# Mutating a minibinder against tubulin-specific chaperone B-like

The target was tubulin-specific chaperone B-like from Stylophora pistillata, possibly a single domain of it.

Target sequence: MKEGFEPESINDIEVGVRILFKEPWFTGRFLGTVKYVGPIPNRIGYGLGVELDPNQELPTWYLVNSGTFGGKRYFTCTPGRGFFVSFENVIECYR

Starting binder: MTLRELVDAFLAAAPERVSPALAAKLAKLREPVSDEARDSDGRPIAIYRVGLDFDDRDRAELARKVPDFSFHIKLADDNVYLQVRAA

Predicted starting complex, target first:
């Protein structure tokens, strides 16, 4: 895999890019593939819809989605592996 | 701090400090959806299902006016969730 880069803004991130991201209050890091770039429901500004890679360790109570919200499909992913990720939580991208 | 202590402290403090509109959104909250949610250090996280109109402006107001706690919004299964932890 090529060496990653740190994005300077959400404009550096396109659908199909792989990202390493964090979640608040957790030390874990998660890998996923960007499936959507644009407005996120109930959030100010732009964010990412991400499909989490398989075999990531998540607690059973962790909140995930299937790429939909409010009757709208933002992206398609394996059910239960979807995340809406804010730009601030992106650590590194890989083309 | 236990999850019960977190819940009691948050529900006692937040409605009295925030705007009337936000207080109305918080008035329905009772029990978190999970008794197992913890951060990486084992600290309890209270997770509440909130109204679909709860948004980042509401979270920001909570952060400003109730700094004793930290807040995040998560979207899952066509629901909006407010996550609360002691600061």
């Amino acid at each position: 895999m090529k060496e990653g880069f740190e994005p300077e803004s959400i404009n550096d991130i396109e659908v199909g890019v792989r990202i390493l991201f964090k979640e608040p209050w957790f030390t874990g890091r998660f890998l996923g593939t960007v499936k959507y770039v644009g407005p996120i429901p109930n959030r100010i500004g732009y964010g990412l819809g991400v499909e989490l890679d398989p075999n990531q360790e998540l607690p059973t109570w962790y909140l995930v989605n299937s790429g939909t919200f409010g009757g709208k499909r933002y992206f398609t992913c394996t059910p239960g592996r979807g995340f809406f990720v804010s730009f601030e939580n992106v650590i590194e991208c890989y083309r | 701090m236990t999850l019960r202590e977190l819940v009691d402290a948050f529900l006692a403090a937040a409605p009295e400090r925030v705007s009337p509109a936000l207080a109305a959104k918080l008035a329905k909250l009772r029990e978190p959806v999970s008794d197992e949610a913890r951060d990486s250090d084992g600290r309890p996280i209270a997770i509440y299902r909130v109204g679909l109109d709860f948004d980042d402006r509401d979270r920001a107001e909570l952060a400003r006016k109730v700094p004793d706690f930290s807040f995040h919004i998560k979207l899952a299964d066509d629901n909006v969730y407010l996550q609360v932890r002691a600061a």

Every structure and binding outcome here was computed rather than measured.

## Ala37 to Glu, Val84 to Leu

No effect on affinity was expected from this pair. Binder Glu37 rested against target Trp61 as alanine had, while position 84 still only grazed target Trp25. Neither mutation was kept.

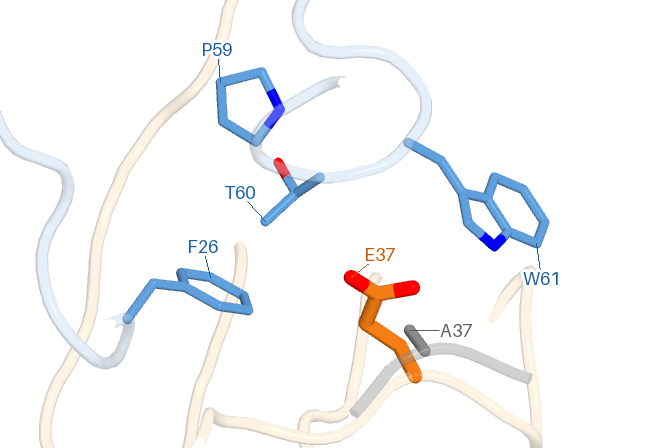
Ala37 to Glu near target Trp61, with the old side chain gray, the new one orange and target residues blue. Throughout, dashed lines are the polar contacts of just the one model drawn; some don't hold up in repeat predictions, and the text doesn't count them.

## Glu36 to Leu, Asp77 to Asn

This design was predicted to bind on par with the starting binder. Position 36 hydrogen-bonded to target Trp61 through its backbone, which leucine could do equally well. Asn77, like aspartate, only brushed target Val64 and Asn65.

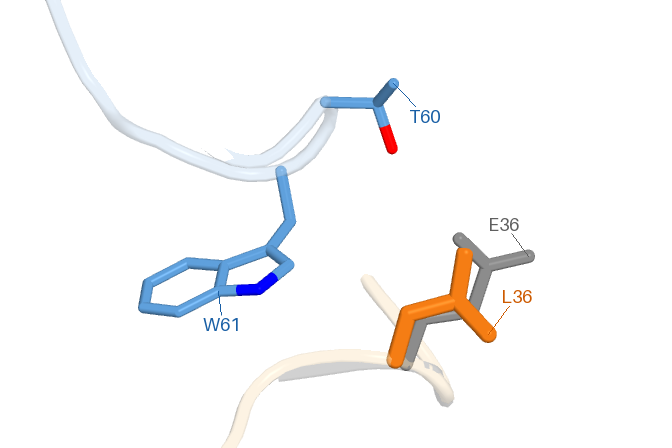
Glu36 to Leu beside target Thr60 and Trp61.

## Glu36 to Asp, Val80 to Arg

The modelled grip was far looser than before, with no reliable binding arrangement. Binder Val80 had lain against target Phe69, a greasy contact that a long, charged arginine may suit poorly, though Asp36 could also have contributed.

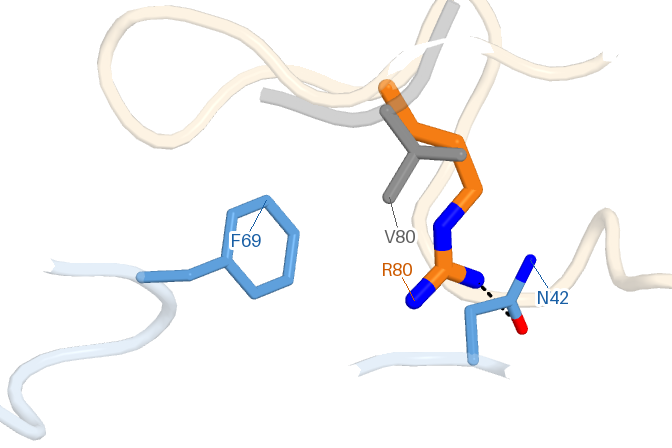
Val80 to Arg with target Asn42 and Phe69.

## Phe54 to Ala, Arg85 to Phe

The predicted affinity trailed that of the starting binder. Ala54 retained the backbone hydrogen bond to target Asn42, and Phe85 added target Pro24 to arginine's contact with Trp25. However, binder Ile45 and Ser70 stopped packing against that tryptophan, perhaps offsetting the gain.

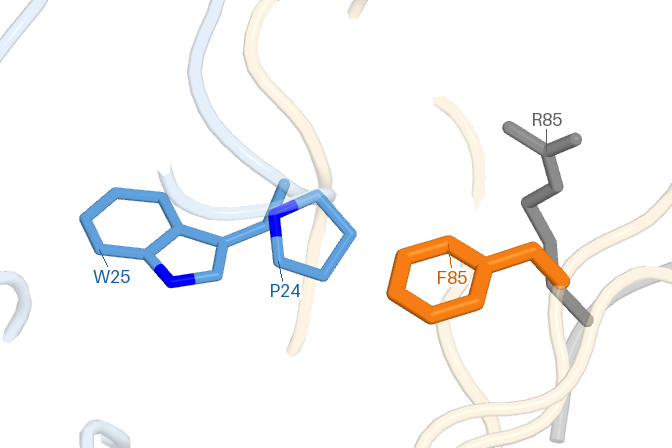
Arg85 to Phe beside target Pro24 and Trp25.

## Glu36 to Lys, Asp39 to Glu

Introduced together, these mutations compromised the predicted affinity. Binder Lys36 preserved the backbone bond to target Trp61, and Glu39 still leaned on target Trp25, so the contacts left the decline unexplained.

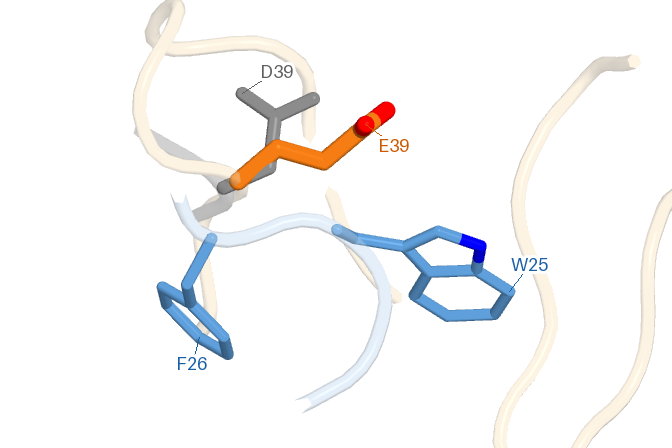
Asp39 to Glu near target Trp25 and Phe26.

## Ala37 to Val, Lys74 to Asn

The expected effect on affinity was negligible. Binder Val37 maintained the contact with target Trp61. Asn74 gave up lysine's salt bridge to target Glu23 and most of its contact with Leu63, while binder Ser70 gained a hydrogen bond to target Trp25.

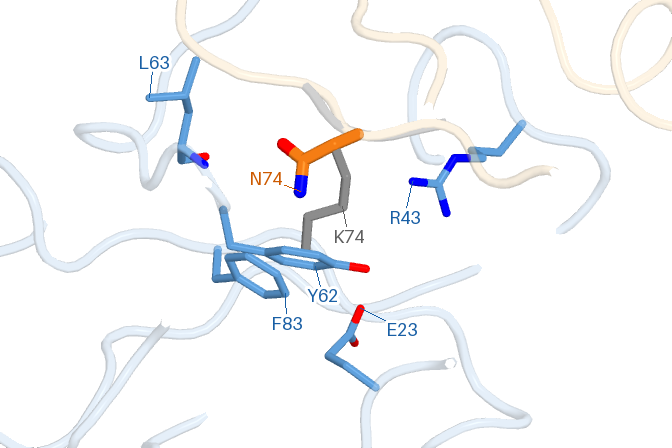
Lys74 to Asn among target Glu23, Leu63 and Phe83.

## Arg38 to Met, Lys74 to Ala

Binding was predicted to match the starting design's. Position 38 remained peripheral, and Ala74 touched target Leu63 but could not pair with Glu23. That salt bridge again looked dispensable, although new hydrogen bonds from binder Ser70 and Asp78 may have compensated.

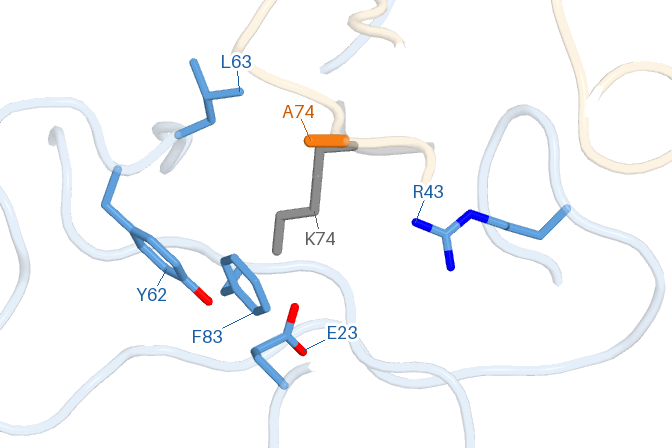
Lys74 to Ala near target Glu23 and Leu63.

## Asp55 to Leu, Asp77 to Val

This variant's computed grip was no tighter or looser than before. Binder Leu55 made less contact with target Asn42 than aspartate had, while Val77 gained a backbone hydrogen bond to target Val64. Backbone-mediated bonds to target Asn42 and Arg43 disappeared elsewhere, suggesting an even trade.

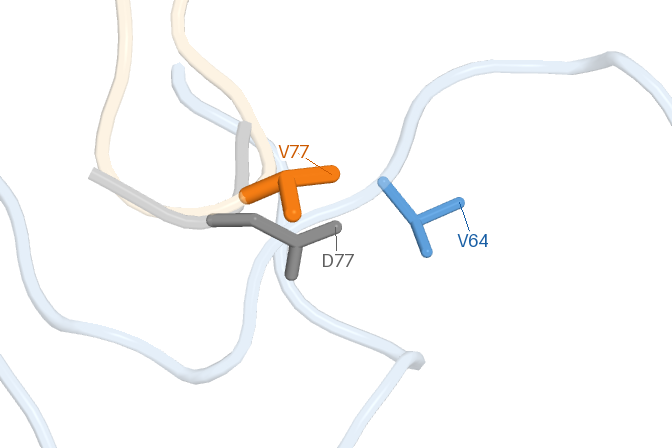
Asp77 to Val beside target Val64.

## Phe54 to Leu, Val84 to Gln

The modelled affinity fell far below the starting binder's, and no dependable complex emerged. Binder Phe54 had bonded to target Asn42 through its backbone, and Val84 had hardly reached the target. Their side chains may instead have supported the binder's fold.

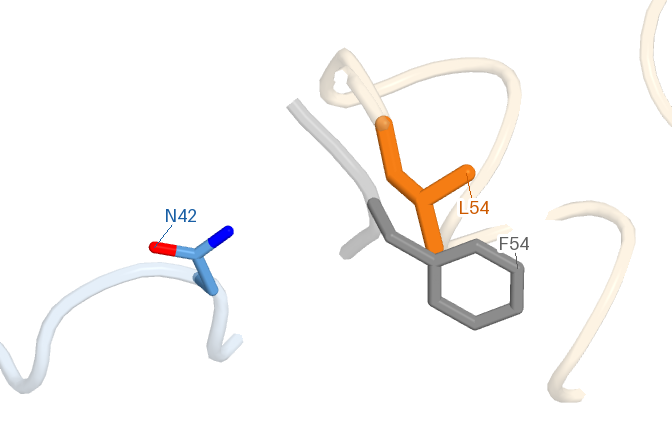
Phe54 to Leu near target Asn42, overlaid on the earlier design's pose.

## Leu75 to Lys, Asp78 to Gln

These mutations severely compromised predicted binding, leaving no trustworthy placement on the target. Binder Leu75 had nestled against target Pro41, Phe69 and Phe84, where burying a lysine's charge would probably be costly. Asp78's hydrogen bonds to the backbone of target Phe69 and Gly70 were also at stake.

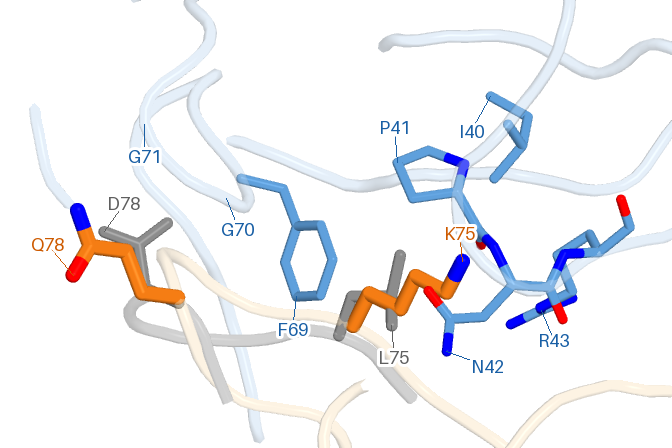
Leu75 to Lys and Asp78 to Gln near target Pro41, Phe69 and Gly70, overlaid on the earlier design's pose.

## Ala76 to Gln, Asn79 to Gly

The predicted effect on affinity was beneficial. Binder Ala76 had packed only against target Leu63; glutamine also reached Val64 and hydrogen-bonded to its backbone. Gly79 stayed marginal, but its flexibility may have helped binder Asp77 settle against target Asn65 and Ser66. Both mutations were carried forward in what became the best design so far.

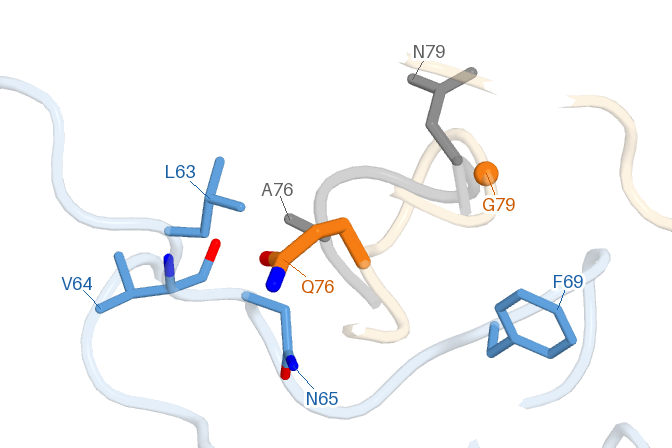
Ala76 to Gln and Asn79 to Gly near target Leu63, Val64, Asn65 and Phe69.

## Ser40 to Asp, Gln76 to Leu

This binder was predicted to be looser than the best design so far. Asp40 still hydrogen-bonded to target Thr27 but lost serine's backbone pairing with target Trp25. Leu76, lacking glutamine's amide, held target Leu63 but let go of Val64. Either loss could have mattered.

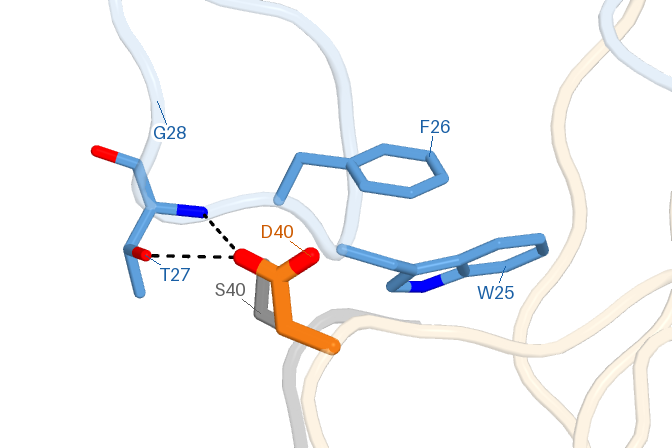
Ser40 to Asp beside target Trp25, Phe26 and Thr27.

## Leu75 to Val, Asp77 to Pro

The modelled grip was much looser than before. The shorter binder Val75 still touched target Pro41, Phe69 and Phe84, but lost Ile44 and the backbone bond to Asn65. Pro77 made none of the hydrogen bonds that aspartate now formed with target Ser66 and Thr68, plausibly unfastening this loop.

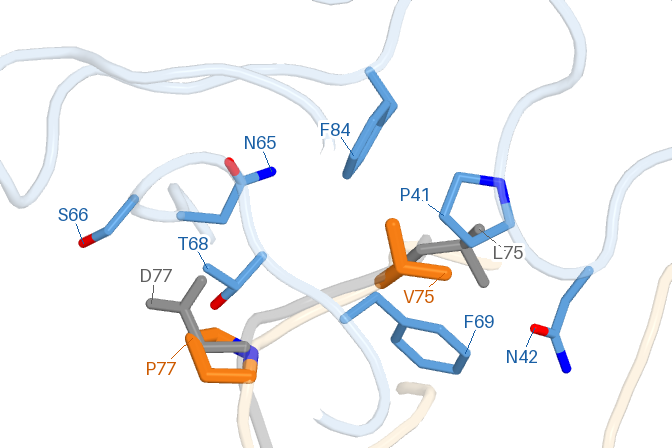
Leu75 to Val and Asp77 to Pro near target Pro41, Ser66, Thr68, Phe69 and Phe84.

## Asp53 to Leu, Ala60 to Ile

The predicted affinity exceeded that of the best design so far. Binder Leu53 only skimmed target Asn42, like its predecessor, and Ile60 just reached target Ile44, which alanine had not. The benefit was probably indirect: binder Asp56 gained a salt bridge to target Arg43 and a hydrogen bond to the Ile44 backbone, while binder Leu52 met target Gly70. Both mutations were kept.

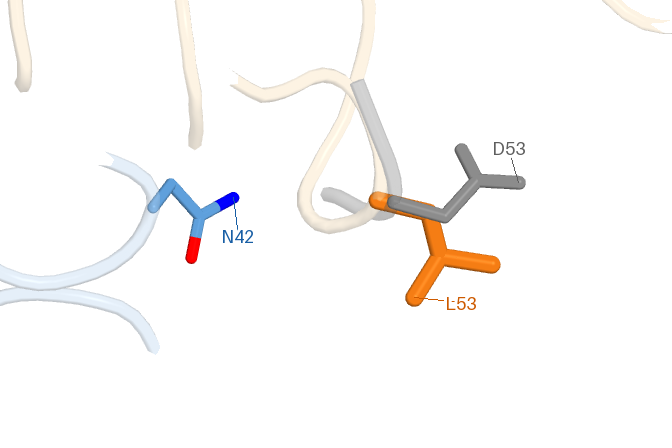
Asp53 to Leu beside target Asn42.

## Leu11 to Lys, Tyr81 to Leu

With these mutations, the predicted affinity was conserved. Binder position 11 stayed off the interface, and Leu81 covered target Leu63 as tyrosine had, suggesting that a ring was unnecessary. Binder Gln76 lost its hold on target Val64 without evident cost. The pair was not adopted.

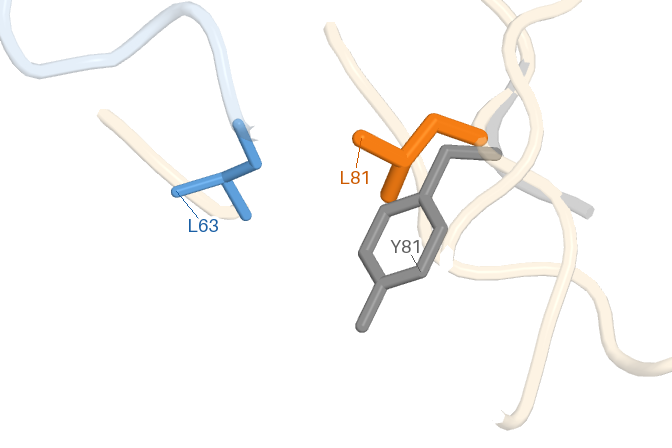
Tyr81 to Leu against target Leu63.

## Arg59 to Gln, Asp77 to Leu

The expected effect on affinity was strongly detrimental. Binder Gln59 removed a positive charge near target Arg43, which might ordinarily help. However, Leu77 shifted toward target Leu63 and Val64, abandoning aspartate's hydrogen bonds to Ser66, Thr68 and Gly70. Valine had been tolerated here before those bonds formed, so their loss seemed the likelier cause.

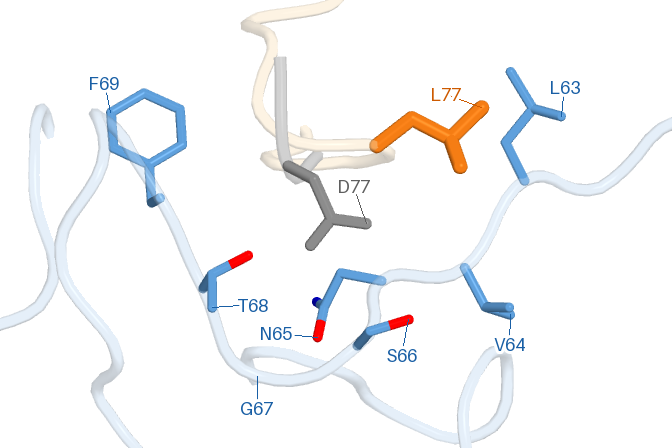
Asp77 to Leu along the target loop from Leu63 to Phe69.

## Asp56 to Phe, Phe71 to Val

This design was predicted to bind less tightly than the best so far. Binder Phe56 lay against target Asn42 and Ile44 but could supply neither aspartate's salt bridge to Arg43 nor its hydrogen bond to the Ile44 backbone. Position 71 remained at the fringe of target Trp25, although shrinking it may have disturbed the binder's own packing.

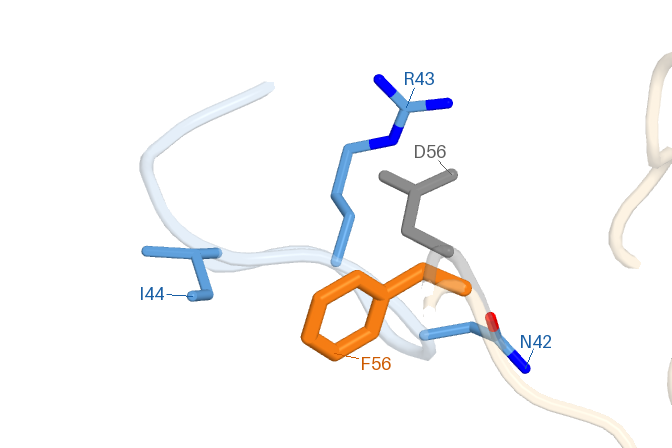
Asp56 to Phe among target Asn42, Arg43 and Ile44.

## Ser34 to Thr, Leu75 to Tyr

The computed grip was looser than before. Binder Thr34, like serine, scarcely met target Trp61. Tyr75 kept target Phe69 and Phe84 but exchanged Pro41 for Ile40, Asn42 and Arg43. Binder Asp56 lost its salt bridge, suggesting that the larger ring crowded this region.

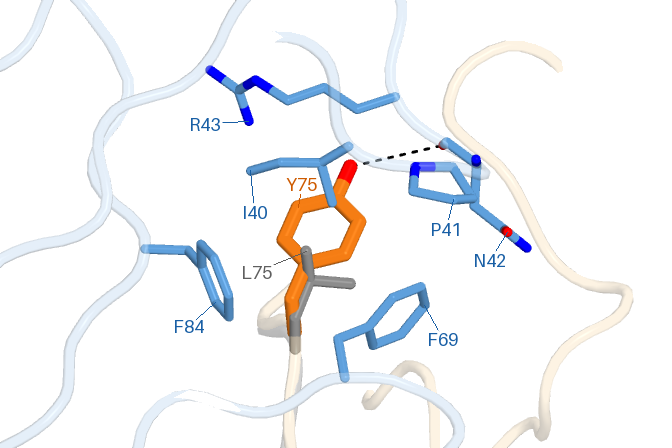
Leu75 to Tyr among target Ile40, Pro41, Asn42, Arg43, Phe69 and Phe84.

## The final design

The best design overall combined Asp53 to Leu, Ala60 to Ile, Ala76 to Gln and Asn79 to Gly. It had a confidently modelled interface and was predicted to bind far better than the starting binder.

Final sequence: MTLRELVDAFLAAAPERVSPALAAKLAKLREPVSDEARDSDGRPIAIYRVGLLFDDRDRIELARKVPDFSFHIKLQDDGVYLQVRAA

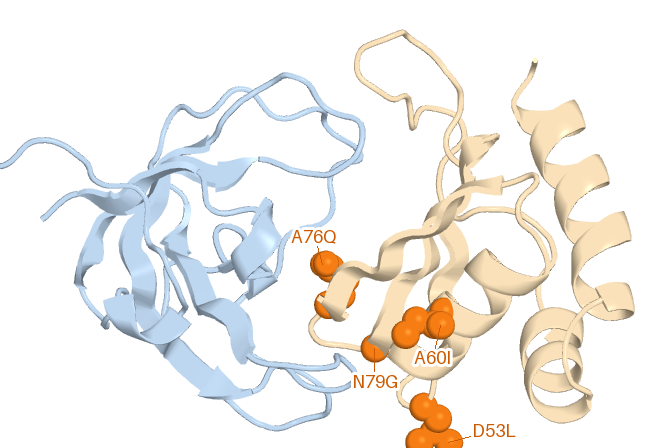
The final complex, with the target pale blue, the binder pale orange and mutated side chains as orange spheres.

## What this target wants from a binder

The predictions favored a medium-sized hydrophobic residue, Leu75, against target Pro41, Phe69 and Phe84, with Val80 nearby. Around these they favored polar side chains: binder Asp77 for target Ser66 and Thr68, Asp56 for target Arg43, and, less decisively, Gln76 for the target Val64 backbone. Gly79, Leu53 and Ile60 accompanied the gains with little direct contact.

Elsewhere, binder Ser40 paired with the backbone of target Trp25, which binder Ile45, Ser70, His72 and Arg85 also contacted, while Ala37 and Ile47 met target Trp61. Binder positions 37, 74 and 81 tolerated the replacements tried.

The models argued against charging, shrinking or enlarging binder Leu75, putting arginine at position 80, or replacing well-bonded Asp56 and Asp77 with nonpolar residues. Both designs that replaced Phe54 also fared worse. Since every mutation came with a partner, these preferences remain inferences.